# Tuning a minibinder against Weissella sigma-70

The target is RNA polymerase subunit sigma-70 from Weissella.

Target sequence: MLSILEQEKELDVKQKQKNVKEFFEKELPIIMIRAHTSYIDLESPLIDDMPKVKHNDNTTDTKLTVYMQSKIWLSQILEAMQAVPERPRAFLKYQYLQRLKWLEIEDITGYSSRSGLHFLNQGFISFANAFVDIYDFRAWLN

Starting binder: DIDVASMSLEELAALFDNEEEFRRLLNSDGEDFDALLRALAGHAGSDEARREIMRMVKAGGYDSPFSRYMLLRSILDVLFSEWARRRRQ

Predicted structure:
Amino acid sequence: MLSILEQEKELDVKQKQKNVKEFFEKELPIIMIRAHTSYIDLESPLIDDMPKVKHNDNTTDTKLTVYMQSKIWLSQILEAMQAVPERPRAFLKYQYLQRLKWLEIEDITGYSSRSGLHFLNQGFISFANAFVDIYDFRAWLN
Amino acid sequence: DIDVASMSLEELAALFDNEEEFRRLLNSDGEDFDALLRALAGHAGSDEARREIMRMVKAGGYDSPFSRYMLLRSILDVLFSEWARRRRQ
């Protein structure tokens, strides 16, 4: 039987994984939309054909502020992802930045969905550790 | 029901170092959270800092625990950085 301390540590890891997964599923897409950024923008060279500048649109300070905040948060997220080991990092990008379906990921990588899930779980923990100074993904216990 | 407007900056620091209270604030009702942010703006030591904080509050986008945490952290950085600078002269 695991000690109480060991059981608490195991639960803490599972809570981090759950929280990071939820963050990538629910928060990251919103942040990217608000930052006007897609995966193509992150991976590709500069696209000369940029949308027209918003300099004369009726944009309030609030819209500009949301955009700037989202850019900063996205930059911090991407920096933490670079600290994730290469293989787990690749799966995080496929699943949550490129939003590929598992069949597509299997075709690209040659790994099954089961192996991919294993790499994703490793990626969640590595990301949480790299992002801890910005946001702590630990679940708070009673 | 926390009276943030009447707290000192030291009391605010202690409040936000308490993980349980911080989590409770992050999960509060949206109107209560907005009132908290506006009360924090009242602690700004200058009109410039107050306007900066209010710009962030009016921008919105704090409808999740993550976004609320990031916004609170930004506001607190403004408040405590200005307070620390004033003490150093």

Every structure and binding verdict here is a computed prediction rather than a measurement.

## 1. Positions 55 and 69

The first mutant changes the binder's R to K at position 55 and Y to D at position 69. The starting design, our initial working design, has no reliable placement on the target, so neither residue has known partners. If built, would this mutant bind better?

Probably not; it is predicted to fall short. It also lacks a reliable placement, leaving no contacts to explain why.

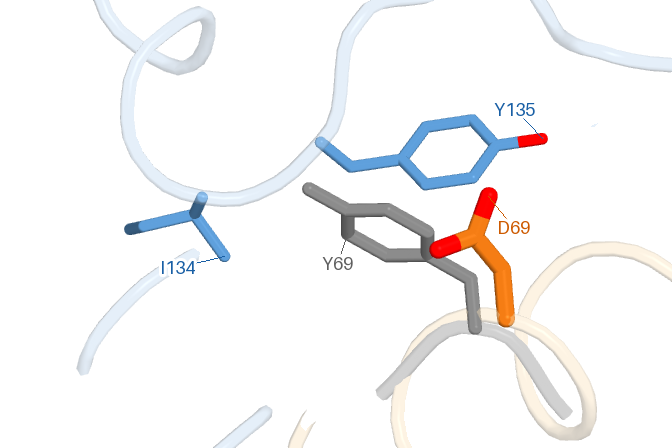
Y to D at position 69 near target I134 and Y135, with the old side chain gray, the new one orange and target residues blue. Throughout, dashed lines are the polar contacts of just the one model drawn; a bond that most other predictions lack is treated as absent in the text.

## 2. Positions 22 and 59

Next come F to N at position 22 and A to H at position 59, in the second and fourth helices. Does the modelled binder hold on as well as before?

No, its predicted grip is weaker. Both helices gain a polar side chain, but the docking stays uncertain.

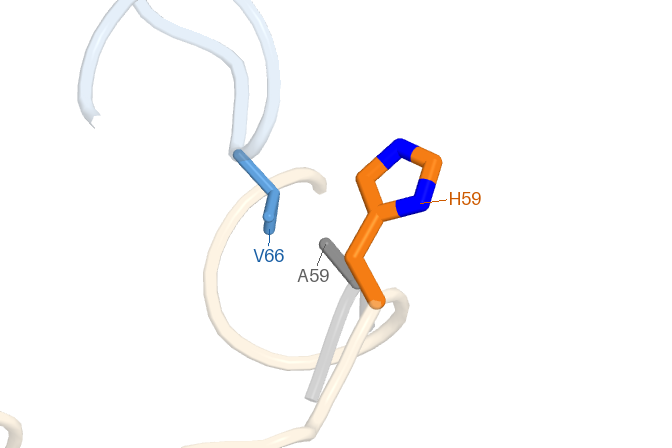
A to H at position 59 near target V66, with the old binder overlaid on the new pose.

## 3. Positions 58 and 69

Do K to D at position 58 and Y to S at position 69 improve or spoil predicted binding?

They tend to spoil it, and no clear pose emerges. Both mutants lacking the binder's Y69 have slipped, a tentative hint that its ring is useful.

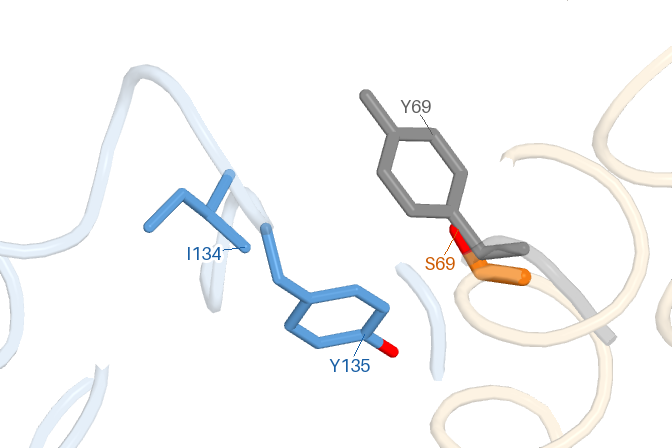
Y to S at position 69, beside target I134 and Y135.

## 4. Positions 19 and 66

Would a binder with E to P at position 19 and F to N at position 66 beat the working design?

Probably not; the prediction is worse, again without a dependable pose. Proline may disturb the second helix, while asparagine gives up a large hydrophobic surface.

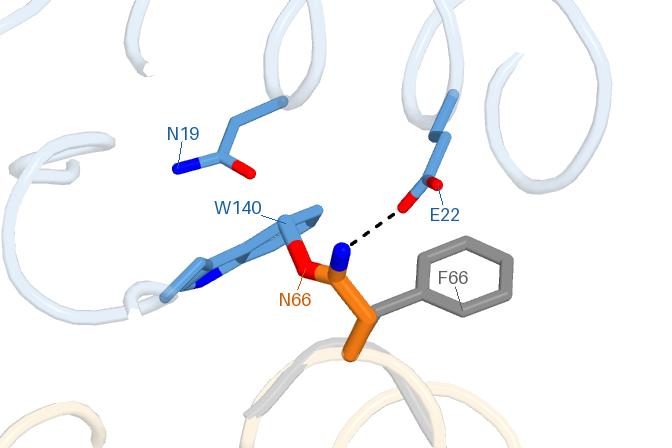
F to N at position 66 near target N19, E22 and W140, with the old binder overlaid on the new pose.

## 5. Positions 19 and 73

With E to M at position 19 and R to L at position 73, two charged residues become hydrophobic. Is the predicted hold as good?

No, it weakens. The binder's placement remains unresolved, and so does the cause.

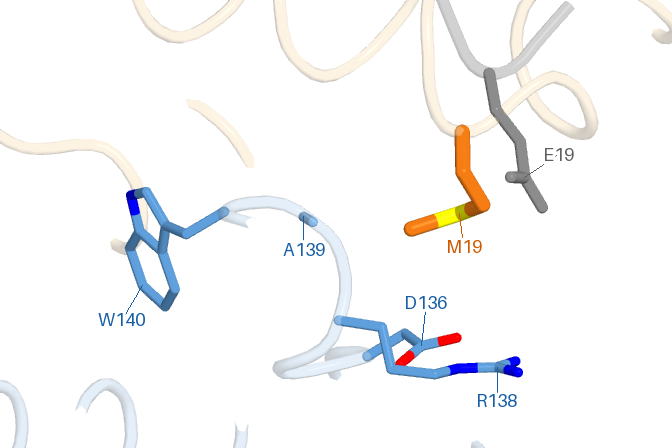
E to M at position 19, near target D136, R138, A139 and W140.

## 6. Positions 64 and 65

S to A at position 64 and P to A at position 65 alter the entry to the fifth helix. Does that help or hurt predicted binding?

It seems to do neither. With both versions poorly placed, the tie says little about these residues.

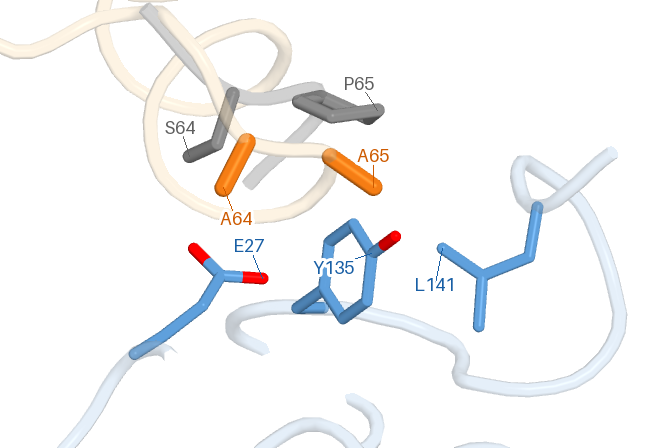
S to A at position 64 and P to A at position 65, near target E27, Y135 and L141.

## 7. Positions 61 and 66

Suppose we make G to N at position 61, in a loop, and F to Y at position 66. Would this outdo the working design?

Probably not; it is predicted to trail. There is no trustworthy pose to show whether the stiffer loop or the added hydroxyl matters.

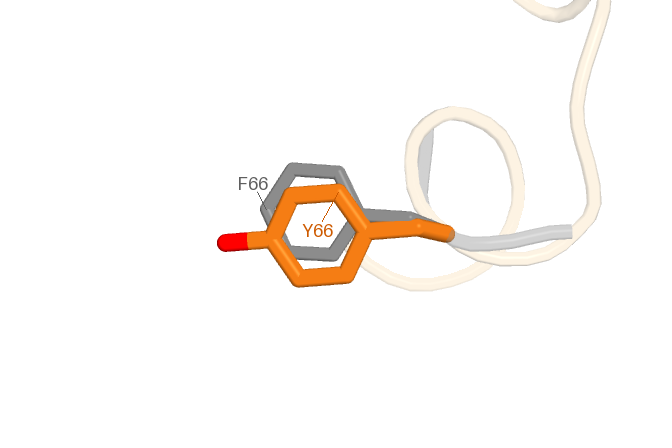
F to Y at position 66, with the old binder overlaid on the new pose and no target residue close enough to draw.

## 8. Positions 58 and 73

After K to L at position 58 and R to Q at position 73, does the modelled binder hold on as well?

Yes, about as well. Removing two positive charges still leaves its placement uncertain.

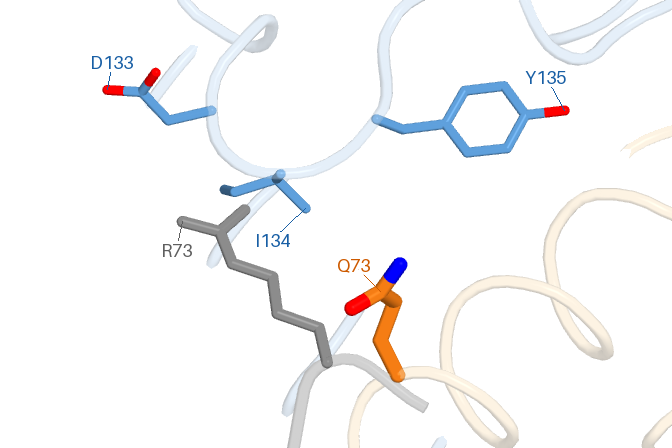
R to Q at position 73, near target D133, I134 and Y135.

## 9. Positions 61 and 66 again

Here G to D at position 61 accompanies F to Y at position 66. Does predicted binding improve or suffer?

It suffers, with no settled pose. As in mutant 7, the glycine is lost and the tyrosine added together, so either could be responsible.

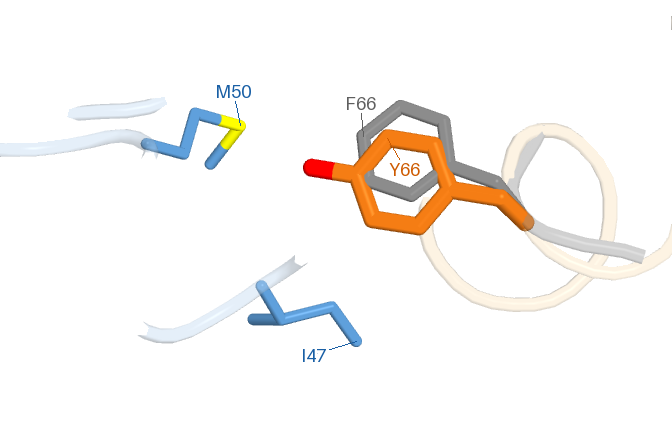
F to Y at position 66 near target I47 and M50, with the old binder overlaid on the new pose.

## 10. Positions 19 and 58

E to Q at position 19 and K to N at position 58 swap charges for neutral amides. Would this mutant beat the working design?

Most likely, yes, according to the prediction, and it becomes the working design. A credible pose appears: the binder's Q19 rests against target W140, and its N58 grazes target T62. Glutamine may offer the tryptophan ring a polar but uncharged neighbor, though the two mutations share the credit.

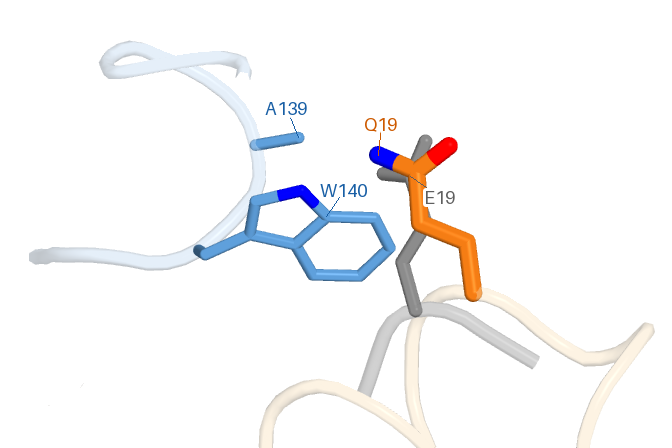
E to Q at position 19, beside target A139 and W140.

## 11. Positions 19 and 26

The binder's Q19 and L26 both lean on target W140. With Q to I at position 19 and L to F at position 26, is the modelled hold preserved?

No, it is far weaker, and the pose becomes unreliable. Branched isoleucine or bulky phenylalanine may fit poorly around the tryptophan. More hydrophobic does not automatically mean more complementary.

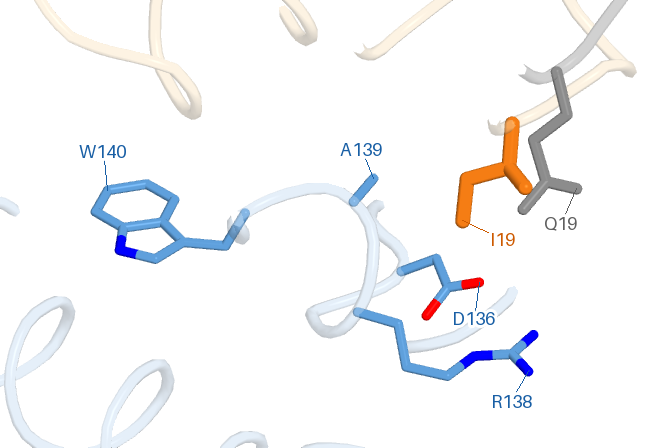
Q to I at position 19, near target D136, R138, A139 and W140.

## 12. Positions 20 and 71

Now take E to R at position 20 and L to N at position 71. The binder's E20 has no lasting target contact, and its L71 only brushes target Q69. Does the pair help or harm predicted binding?

It helps greatly, giving a new working design. The binder's N71 hydrogen-bonds to target Q69, while R20 finds no stable partner. Elsewhere, binder D63 gains a salt bridge to target R34 and binder F66 a backbone hydrogen bond to target E27, although binder L26 and Y69 lose their packing on W140. Pairing amide with amide plausibly drives the gain, but the charge reversal could contribute.

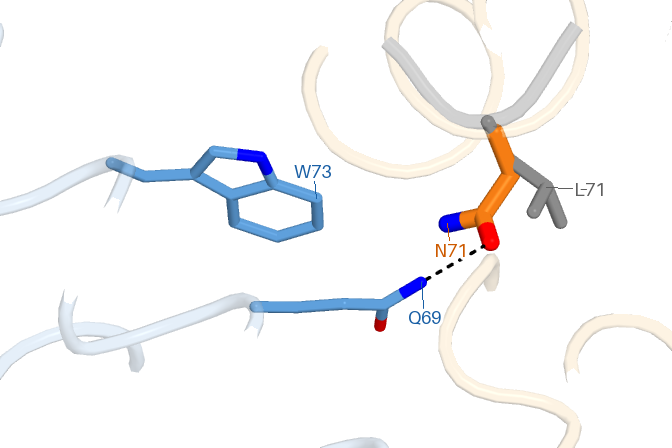
L to N at position 71, beside target Q69 and W73.

## 13. Positions 59 and 61

The binder's A59 sits against target T62 and T65, and its G61 lightly touches target V66, Q69 and W73. Would A to G at position 59 with G to E at position 61 bind better?

Probably not; it is predicted to fall far short. Binder E61 packs against target R34 and V66 and forms a salt bridge with R34, but G59 only skims target T62, T65 and V66. The pose moves, and binder F66 loses its hydrogen bond to target E27. Lost methyl packing and an altered loop may outweigh the new charge pair.

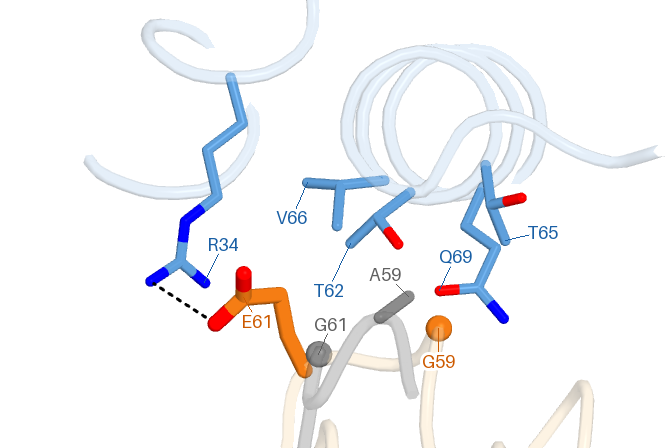
A to G at position 59 and G to E at position 61, near target R34, T62, T65, V66 and Q69.

## 14. Positions 58 and 66

The binder's N58 just reaches target T62, whereas its F66 nestles among target F23, E27, I31, W73, F131 and Y135. With N to M at position 58 and F to L at position 66, does the predicted hold survive?

No, it drops sharply, and the placement turns uncertain. Leucine is probably too small for this aromatic-rich pocket, though the methionine may share the blame.

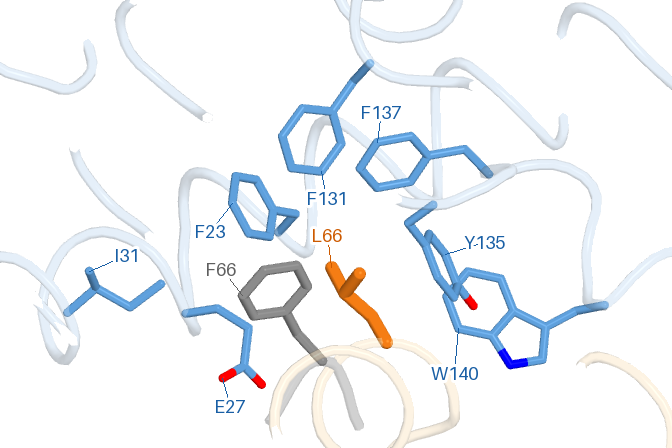
F to L at position 66, among target F23, E27, I31, F131, Y135 and W140.

## 15. Positions 66 and 69

Consider F to H at position 66, in that same pocket, and Y to K at position 69, where the binder's ring lies against target Y135. Is predicted binding improved or spoiled?

It is badly spoiled, and no reliable pose remains. A smaller polar ring and a charged chain are likely poor substitutes for two broad aromatic surfaces.

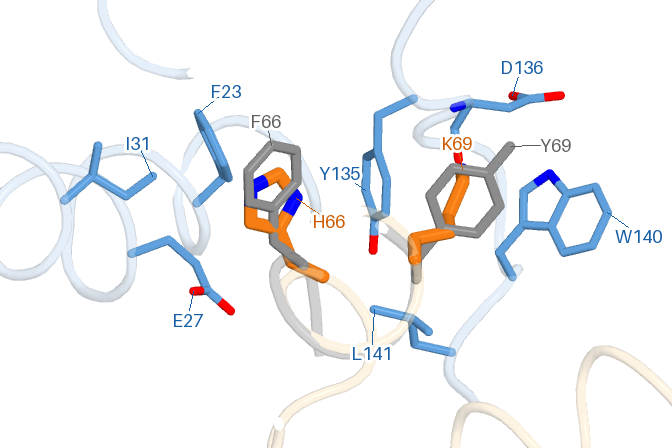
F to H at position 66 and Y to K at position 69 near target F23, E27, I31 and Y135, with the mutant overlaid on the earlier pose.

## 16. Positions 22 and 81

Neither F22 nor S81 of the binder touches the target consistently. Would F to M at position 22 with S to E at position 81 outperform the working design?

Most likely, yes; predicted binding improves, and both mutations are kept. Binder M22 settles against target W140, while E81 stays without a regular partner and F66 gives up its hydrogen bond to target E27. Flexible methionine may reach the tryptophan where a rigid ring could not, though its effect isn't tested alone.

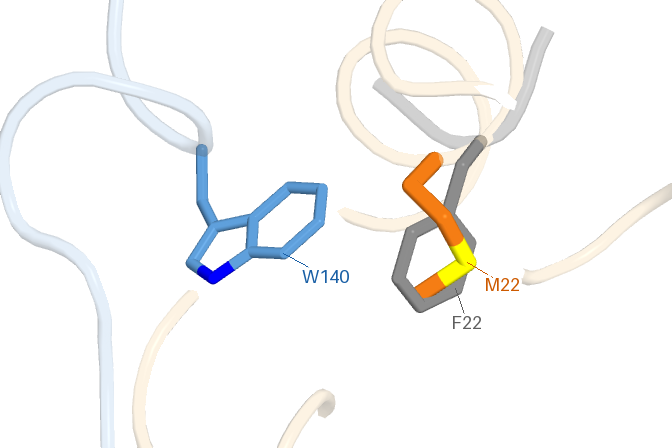
F to M at position 22, beside target W140.

## 17. Positions 52 and 61

The binder's E52 has no persistent target contact, and its G61 grazes target Q69 and W73. After E to T at position 52 and G to E at position 61, is the modelled grip as good?

No, it is much weaker. Binder T52 makes no lasting contact, and E61 again forms a salt bridge with target R34. Two large losses now share this glutamate, suggesting that the loop needs glycine's small size or flexibility, although each involved a second mutation.

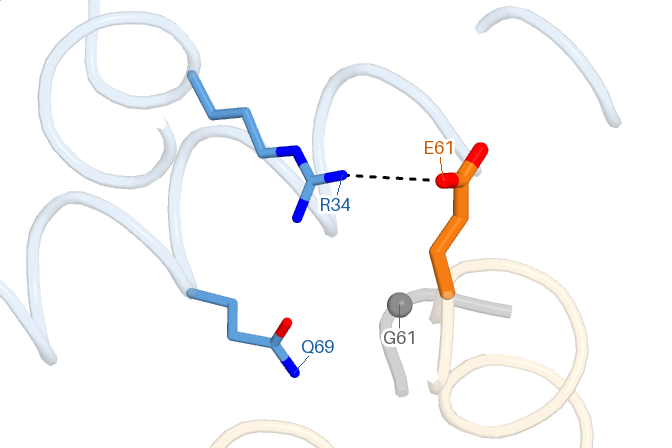
G to E at position 61, near target R34 and Q69.

## What this target wants

The best design is mutant 16, which also carries the mutations from mutants 10 and 12. It has a confidently modelled interface and is predicted to bind far better than the start.

Final binder: DIDVASMSLEELAALFDNQREMRRLLNSDGEDFDALLRALAGHAGSDEARREIMRMVNAGGYDSPFSRYMNLRSILDVLFEEWARRRRQ

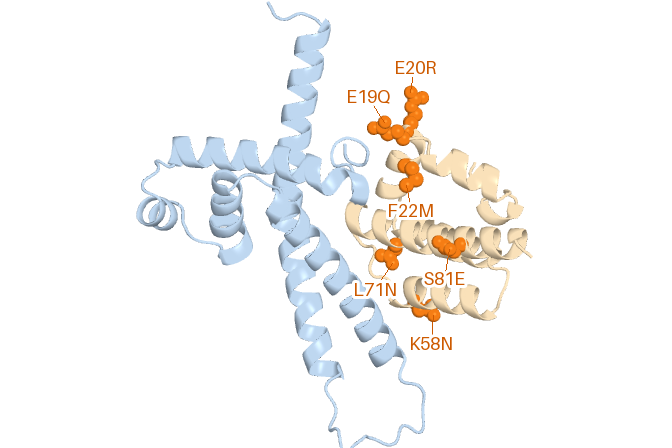
The final complex, with the target pale blue, the binder pale orange and side chains that differ from the start as orange spheres.

The predictions favor a hydrophobic center built on the binder's fifth helix. Phenylalanine at position 66 fills the pocket lined by target F23, E27, I31, W73, F131 and Y135. Around it, binder Y69 covers target Y135 and W140, M70 meets W73 and I134, S67 meets W73, and P65 meets L141. The second helix adds flexible, nonpolar M22 and L26 against target W140, and the small binder A59 fits against target T62 and T65.

Polar partners complete the modelled interface. Binder N71 pairs with target Q69, binder D63 with target R34, and binder S64 with target E27. Binder N27 hydrogen-bonds to the backbone of target W140, and binder R73 to that of D133 and I134.

Although every mutation was tested in a pair, the predictions favor neutral amides at binder positions 19 and 58, and argue against replacing F66 or Y69 or enlarging L26. They also favor keeping G61, even when a substitution offers a salt bridge.